# A minibinder against a Chloroflexota MobA-like NTP transferase domain-containing protein

The binder covers a largely hydrophobic surface on this MobA-like NTP transferase domain-containing protein from Chloroflexota. Helices rich in leucine, isoleucine and valine form most of the site, with a strand and loops at its edges. Structures and outcomes here all come from computation, not from experiment.

Target sequence: MDAIVLAGGKSTDDPLSALTDGGLKSMLPIAGKPMVQWVLDAISAAKSIDTVVLIGIEDASLIQCSKPLVTLPDEGTLIGNIQRASQKLEEIHPNETHVVSFSADIPAITTEIIEHLVSIYQKAEVDIYYGVVERAVMEKRFPGSKRTYIKVKKEEVCGGDLNAFSKKAVLQPDALWQELIKSRKNPLKQAGMIGIDSLLGLVLGFLDLDQVATRVCARLGITGKAVRVPFAEVGMDVDKPFQFEMVQADLLR

Starting binder: SLESLFEFIASDSFLGQLIAAALEYALELDERRKRGEDDIDDVPISPETLDEGVALARQYREWKRNR

Here is the predicted structure of the unmutated complex.
């Protein structure tokens, strides 16, 4: 499968801003390497990964990747970045249906984790594969991780940062994708477009995670699946100084 | 617990922000329903889900005010 690595997003207001000194979080050194370099090293060793599109680091001399690499600038929105990367990959490999997507802030992931998840995503049964990690999995691997969880019926989960999607679905010239991009600073409008019934049904305990995924994707004219990822590393994003120290200690062991 | 839910909603996560917005939207829809506006029937939400969403939104506002 081809891969997208989301390494953009400077933030002057994020909790790591003192450590980044105005630079990219993805370039922040952790255990002796840039954060993104850990992700790229795991990708480089993965046999199931072909071409990599790196978003937000335009100068390829700043990183190492043994896979075929394309760099693109950060467009400023998640959906816009995914669409631009998918368009590029459609030009290179038009016969590949799905792309695997990585955040640059999961430096604890391994090649074995990538191979396992790609074996699921390669089945291409739905347009969107969204990974979630249960609290029990996170706490066993990273005790006191301070991840933010949501309780959904019997499950307590956080989001994962190693997902997959159909290029065709994200490249559809749909007015809904345009409206989502335009409303990126208007959470009320986005909640209305995603579905207030689904969002309230989720938090009120009327809907399970699979029902919510089905309803939201259907409203977007696509298919989707929540994947229970048995690897805490996929949900261990480095957003806060405490998480940075925890993951750095893990990487040095 | 309700405390853990409110802490999640108040987080800076994308999903937390969407849920917070959905709670505010429920309060807006309740006010429009109280005014008898016809366009409330076009929103895809049951009256029961809206009533429970409004109750939760009021609890969240109170919790946030006292935190």
């Amino acid at each position: 499968m081809d891969a997208i690595v989301l390494a953009g997003g400077k933030s002057t207001d994020d909790p790591l801003s003192a450590l980044t000194d105005g630079g990219l979080k993805s370039m922040l050194p952790i255990a002796g390497k840039p954060m993104v370099q850990w992700v790229l090293d795991a990708i480089s060793a993965a046999k199931s990964i072909d071409t990599v599109v790196l978003i937000g680091i335009e100068d390829a001399s700043l990183i190492q990747c043994s896979k075929p690499l394309v760099t693109l600038p950060d467009e400023g929105t998640l959906i816009g970045n995914i669409q631009r990367a998918s368009q590029k990959l459609e030009e290179i490999h038009p016969n590949e249906t799905h792309v695997v997507s990585f955040s640059a802030d999961i430096p604890a992931i391994t090649t074995e984790i990538i191979e396992h998840l790609v074996s699921i995503y390669q089945k291409a049964e739905v347009d969107i594969y969204y990974g979630v990690v249960e609290r029990a999995v996170m706490e066993k691997r990273f005790p006191g991780s301070k991840r933010t969880y949501i309780k959904v019926k019997k499950e307590e989960v956080c989001g994962g940062d190693l997902n997959a999607f159909s290029k065709k679905a994200v490249l559809q010239p749909d007015a809904l994708w345009q409206e989502l991009i335009k409303s990126r600073k208007n959470p009320l409008k986005q909640a209305g477009m995603i579905g207030i019934d689904s969002l309230l049904g989720l938090v009120l305990g009327f809907l399970d995670l699979d029902q919510v995924a089905t309803r939201v994707c259907a409203r977007l004219g696509i298919t989707g699946k929540a994947v229970r990822v048995p690897f805490a590393e996929v949900g261990m994003d480095v957003d806060k100084p405490f998480q940075f120290e925890m993951v750095q200690a893990d990487l040095l062991r | 617990s309700l405390e853990s839910l409110f802490e999640f909603i108040a987080s800076d996560s994308f999903l937390g922000q969407l849920i917070a917005a959905a709670l505010e939207y429920a309060l807006e829809l309740d006010e429009r329903r109280k005014r008898g506006e016809d366009d409330i029937d076009d929103v895809p939400i049951s009256p029961e889900t809206l009533d429970e969403g409004v109750a939760l939104a009021r609890q969240y506002r109170e919790w946030k005010r006292n935190r």

The binder has three helices and 67 residues, so any higher residue number belongs to the target. Each design modifies the working design, meaning the best one so far.

## The central helix and its flanking helices

Design 1 makes I19V and A26G in helix 2, where Ile19 rests on target Val203 and Ala26 grazes Ile196 and Leu200. Predicted binding is weaker, and the changes are dropped. Val19 still meets Val203, while Gly26 brushes only Ile196. Glycine's flexibility may destabilize the helix.

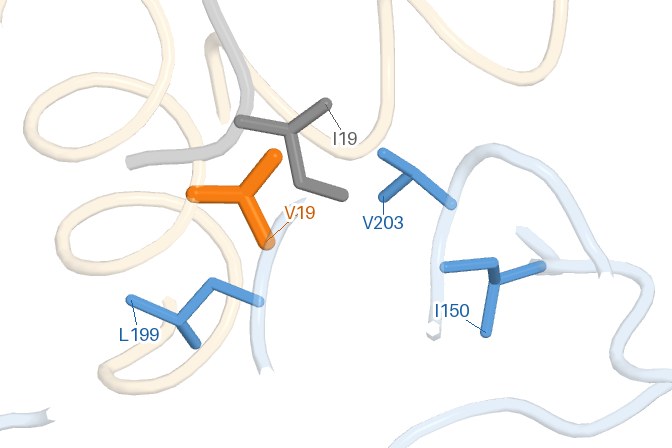
I19V beside target Ile150, Leu199 and Val203, with the old side chain gray, the new one orange and target residues blue. Dashes in these pictures mark polar contacts in a single prediction; the text follows the consensus of the predictions, so the two can differ.

Design 2 combines E28Y, T49F and E52L. Glu28 skims target Leu188; in helix 3, Thr49 meets Phe206, and Glu52 meets Leu204 and Phe206. The modelled interaction gets much weaker, so the starting binder stays. Tyr28 finds no lasting contact, Leu52 keeps the same partners, and Phe49 spreads across Asp197, Leu200, Gly201, Leu204 and Phe206. Touching more of the target is evidently not enough.

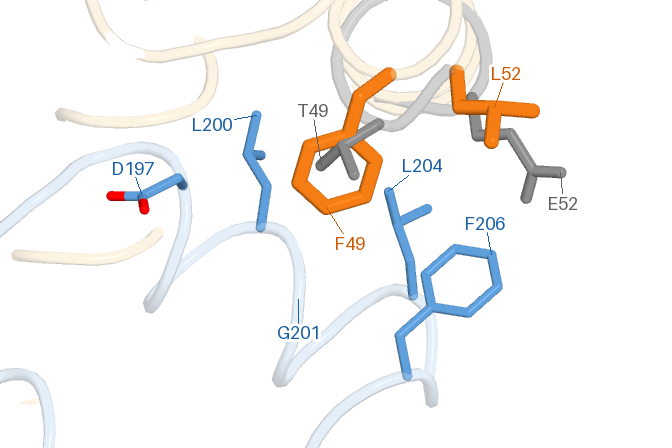
T49F and E52L with target Asp197, Leu200, Leu204 and Phe206.

Design 3 makes L5Q in helix 1, replacing a leucine that lies against target Val203. The change is predicted to strengthen binding and enters the working design. Gln5 hydrogen-bonds to the backbones of Lys151 and Val203. Its amide probably helps by bridging two target segments through polar groups that leucine cannot satisfy.

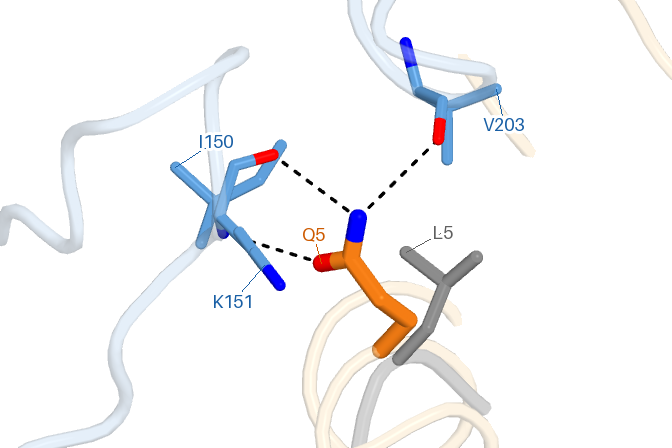
L5Q with target Ile150, Lys151 and Val203.

Design 4 introduces F8Y, A22V and Y25F. Phe8 covers target Thr148, Tyr149 and Ile150, Ala22 meets Leu199 and Leu200, and Tyr25 meets Leu188 and Ile196. Predicted affinity is much lower, and the set is discarded. Those contacts persist, with Val22 adding Ala191 and Ile196 and Phe25 adding Gly192, but Gln5 loses its bond to Val203. The branched valine may nudge the binder out of position.

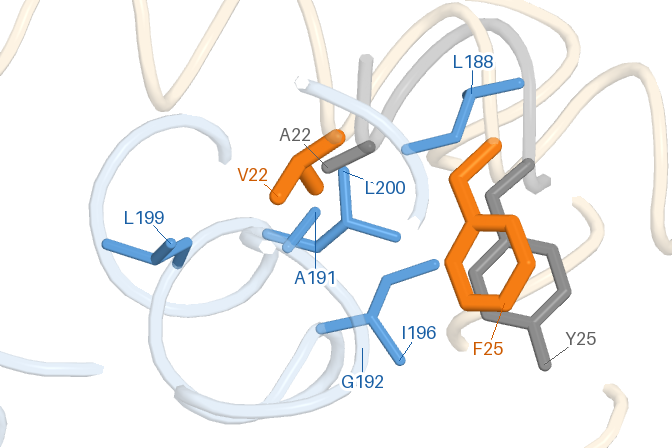
A22V and Y25F with target Leu188, Ala191, Ile196, Leu199 and Leu200.

Design 5 alters helix 3 with T49I, E52A and G53A. Thr49 touches target Phe206, Glu52 touches Leu204 and Phe206, and Gly53 just reaches Leu200 and Leu204. Predicted binding is about the same, so the working design stands. Ile49 and Ala52 retain their partners, and Ala53 settles on Leu200. The glutamate's charge seems dispensable.

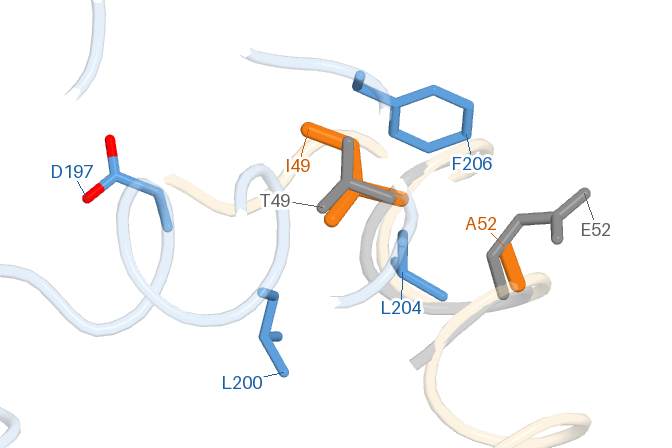
T49I and E52A with target Leu200, Leu204 and Phe206.

Design 6 carries F14Y, Y25E and I45V. Phe14 contacts target Gln190, Tyr25 contacts Leu188 and Ile196, and Ile45, in the binder's loop, contacts Asp197. The modelled interaction hardly changes, and none of the three is adopted. All keep their partners, and Tyr14 adds a hydrogen bond to Gln190. That bond may gain little over bonding to water, or the changes may offset one another.

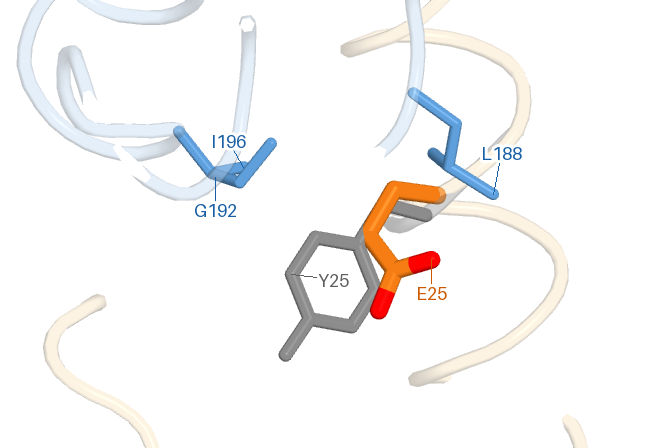
Y25E with target Leu188, Gly192 and Ile196.

## The target surface from Pro187 to Phe206

Design 7 makes A21S, A26S and V43E. Ala21 sits on target Pro187, while Ala26 lightly touches Ile196 and Leu200, and Val43 grazes Ile196. By the model, this design is less likely to bind, and it is set aside. Ser21 adds Leu188, and the other two contacts stay marginal. Three new polar groups may be costly beside such a nonpolar surface.

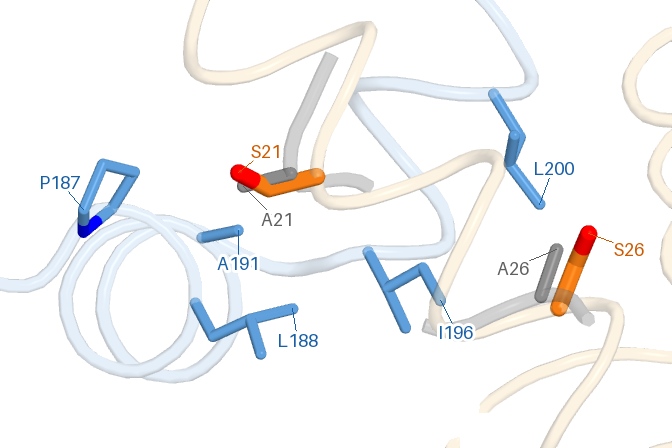
A21S and A26S with target Pro187, Leu188, Ile196 and Leu200.

Design 8 pairs E7D with A26L. Glu7 only brushes target Thr148, as Ala26 does Ile196 and Leu200. The pair is predicted to weaken binding greatly and is not kept. Asp7 stays peripheral and Leu26 presses on Leu200, but Ala22 loses Leu199 and Leu200, and Leu18 loses Ile194. The larger side chain may prop helix 2 away from the target.

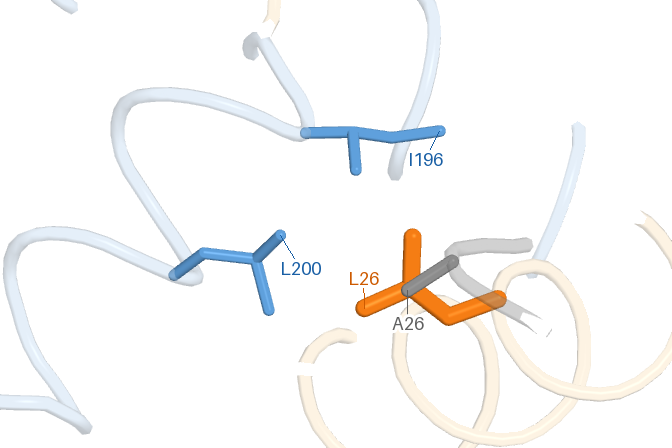
A26L with target Ile196 and Leu200.

Design 9 joins Q17K to E52A and G53A. Gln17 skims target Pro187, Glu52 lies on Leu204 and Phe206, and Gly53 grazes Leu200 and Leu204. Predicted affinity is higher, and all three changes carry forward. Ala52 keeps its partners, Ala53 rests on Leu200, and Lys17 stays marginal, while Leu18 trades Ile194 for Pro187. Alanine may steady helix 3, but the same alanines bring no net gain in design 5. The difference lies in adding Lys17 or keeping Thr49, and the contacts do not settle which.

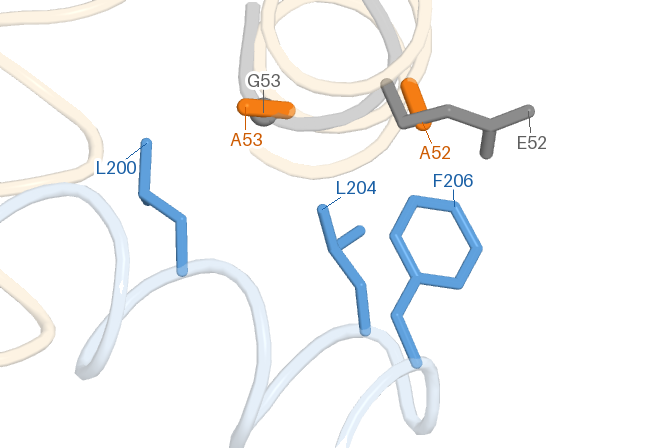
E52A and G53A with target Leu200, Leu204 and Phe206.

Design 10 makes L15W and A22S, where Leu15 meets target Leu202 and Ala22 meets Leu199 and Leu200. The modelled interaction gets stronger, making this the working design. Trp15 lies against Leu199, Ser22 keeps only Leu200, and Leu18 regains Ile194. The broad indole ring may fill hydrophobic space while serine remains small enough to fit, though neither change is tested alone.

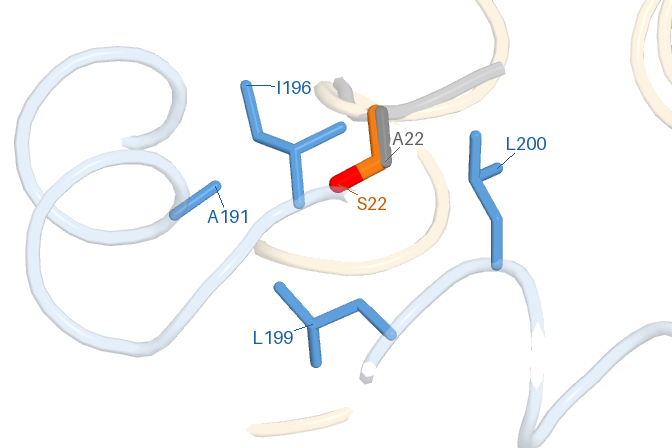
A22S with target Ala191, Ile196, Leu199 and Leu200.

Design 11 combines E7D, L18F and Y25V. Glu7 grazes target Thr148, Tyr25 covers Leu188 and Ile196, and Leu18 nestles among Pro187, Gln190, Ala191, Ile194 and Leu199. Predicted binding is far weaker, and the changes are dropped. The model cannot place the binder reliably, so the new contacts are unknown. A rigid phenyl ring may not fit where leucine does.

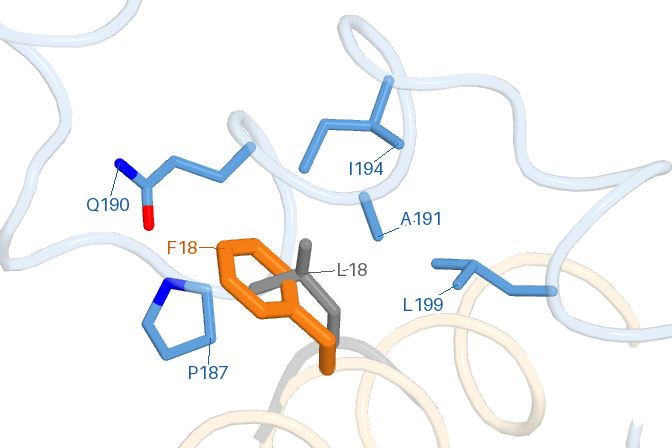
L18F with target Pro187, Gln190, Ala191, Ile194 and Leu199.

## The contact faces of helices 1 and 2

Design 12 makes Q5L, removing the glutamine bonded to the backbones of target Lys151 and Val203. Predicted affinity is lower, so Gln5 stays. Leu5 touches Val203 but can form neither bond, while Leu23 loses Leu200 and Val43 loses Ile196. This mirrors design 3 and supports the inference that the polar bridge matters.

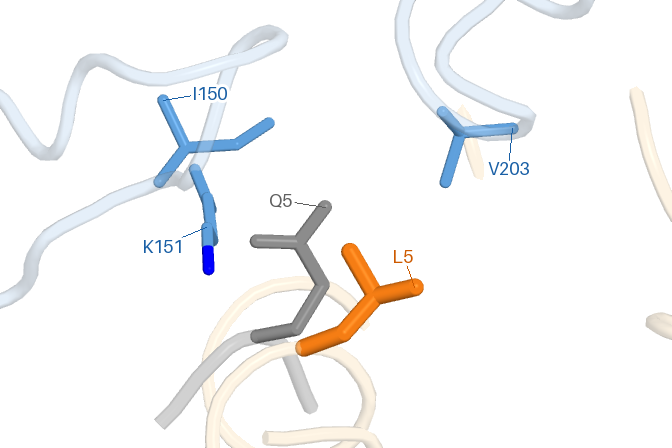
Q5L with target Ile150, Lys151 and Val203.

Design 13 introduces F14L and S22L. Phe14 now only skims target Gln190, and Ser22 sits against Leu200. By the model, the result is much less likely to bind, and it is discarded. No dependable arrangement of the complex emerges. Together with design 4, this suggests that position 22 has little room to spare.

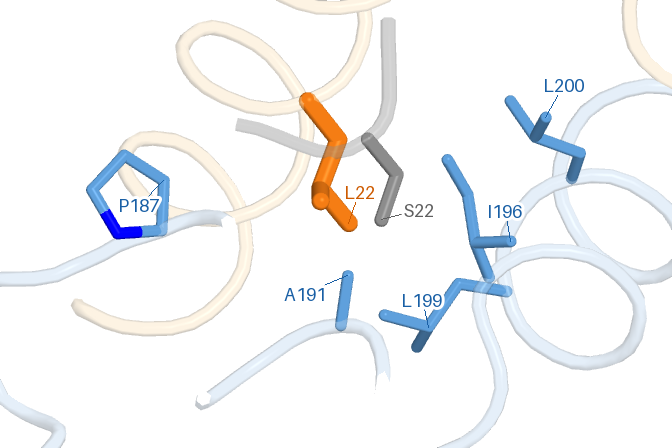
S22L with target Ala191, Ile196, Leu199 and Leu200.

Design 14 pairs F8H with L18F. Phe8 spans target Thr148, Tyr149 and Ile150, and Leu18 fills the hollow between Pro187 and Leu199. The modelled interaction gets far weaker, and neither change is kept. The binder's placement is again uncertain. L18F is shared with design 11 and so is suspect, although the more polar histidine could also contribute.

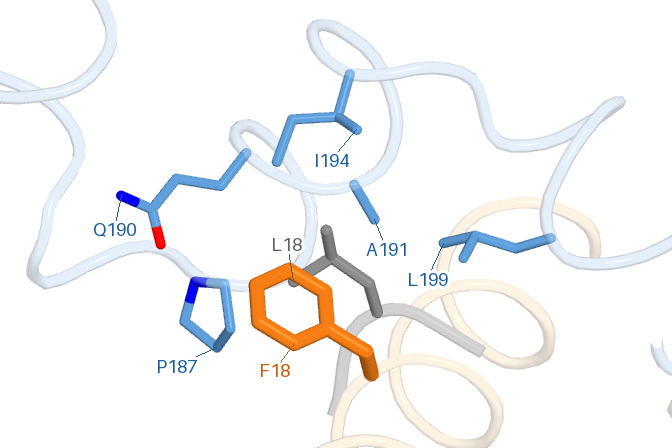
L18F among target Pro187, Gln190, Ala191, Ile194 and Leu199.

Design 15 makes I19M and L23R, where Ile19 contacts target Val203 and Leu23 contacts Leu200. These changes are predicted to weaken binding sharply and are dropped. There is no trustworthy structure to interpret, but burying arginine's charge against Leu200 is a plausible cost.

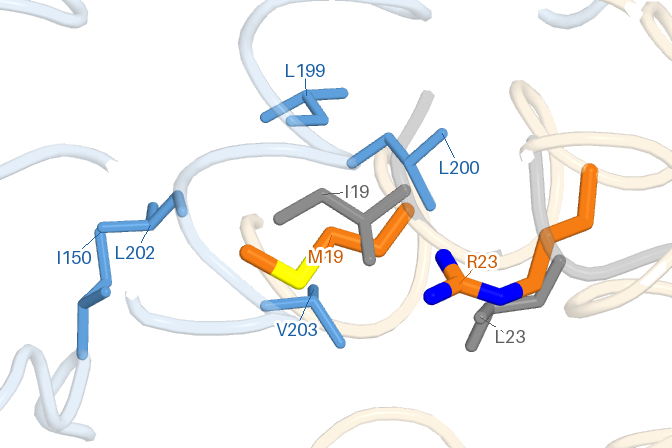
I19M and L23R with target Leu199, Leu200 and Val203.

Design 16 carries I9V, F14M and I19V. Both isoleucines lean on target Val203, and Phe14 grazes Gln190. Predicted affinity is essentially unchanged, and the working design stays. Val9 just reaches Val203, Met14 has no stable contact, and Val19 meets Leu199 and Val203. Valine seems tolerable at 19, which points tentatively to A26G as the liability in design 1.

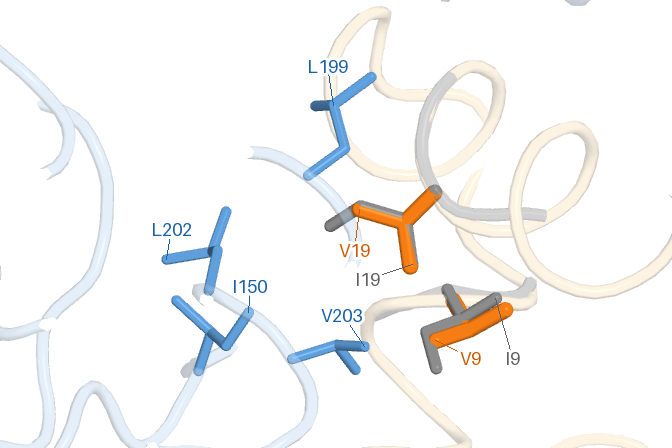
I19V and I9V with target Ile150, Leu199, Leu202 and Val203.

Design 17 makes K17R at a lysine that now rests on target Pro187. Predicted binding stays about level, so Lys17 remains. Arg17 makes the same contact, and either long, positive side chain probably serves.

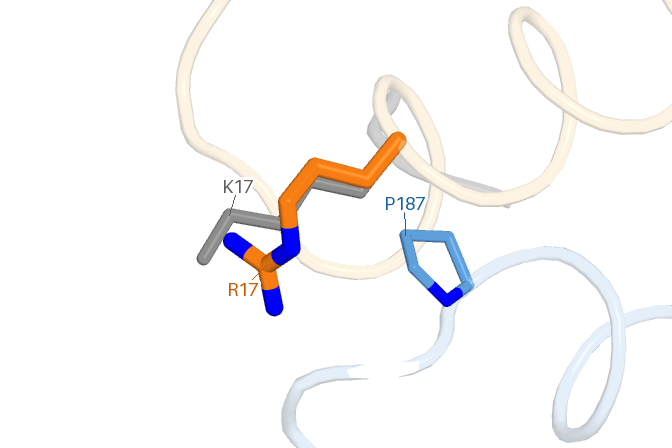
K17R with target Pro187.

Design 18 makes A21L, replacing an alanine set against target Pro187 and Leu188. Predicted affinity is much lower, and Ala21 is retained. Leu21 touches only Pro187. Ile194 passes from binder Leu18 to Phe14 and Trp15, Tyr25 loses Leu188, and Gln5 loses its bond to Lys151. Such scattered effects from one change suggest that the extra bulk shifts the whole binder.

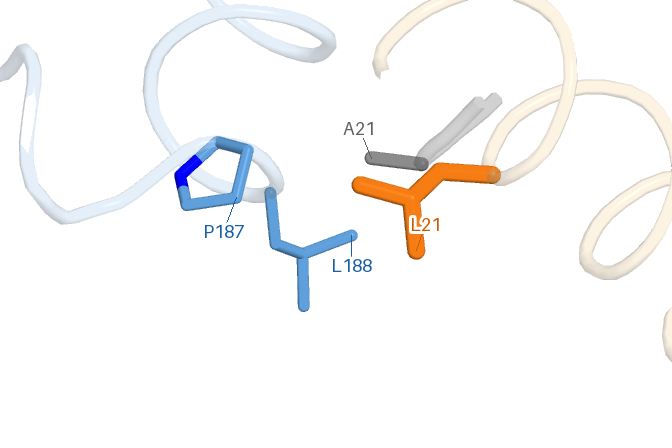
A21L with target Pro187 and Leu188.

## The whole interface

The best design overall is design 10, which carries L5Q, L15W, Q17K, A22S, E52A and G53A. Its predicted binding is far stronger than the starting binder's, and its interface is modelled with confidence.

Final binder: SLESQFEFIASDSFWGKLIAASLEYALELDERRKRGEDDIDDVPISPETLDAAVALARQYREWKRNR

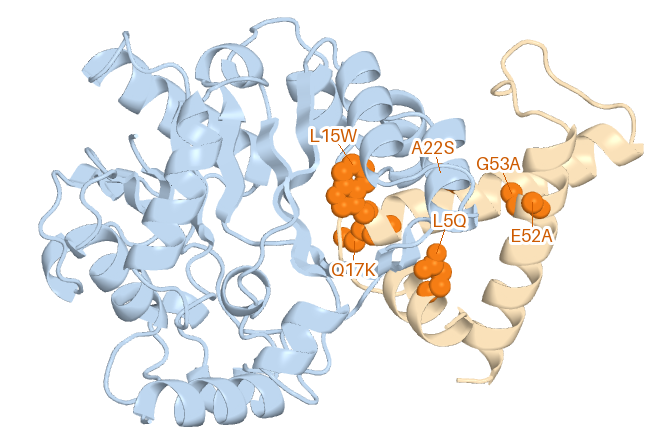
The final complex, with the target pale blue, the binder pale orange and side chains that differ from the start as orange spheres.

The predictions favor a close-fitting hydrophobic face with a polar anchor. The best-supported choice is glutamine at binder position 5, bonded to the backbones of target Lys151 and Val203. Phe8 covers Thr148 to Ile150, Leu18 fills the hollow beside Ala191, and Tyr25 lies on Leu188 and Ile196. Aliphatic side chains at 9, 19 and 56 surround Val203, and Leu23 meets Leu200. Trp15 with Ser22, and Lys17 with Ala52 and Ala53, are favored as groups.

The predictions also favor small residues where helix 2 approaches the target: alanine at 21 and 26, and serine or alanine at 22. Bulk at 21 is the clearest thing to avoid. On the less direct evidence of combined changes, they also disfavor larger residues at 22, replacements for Ala26, phenylalanine at 18 and arginine at 23.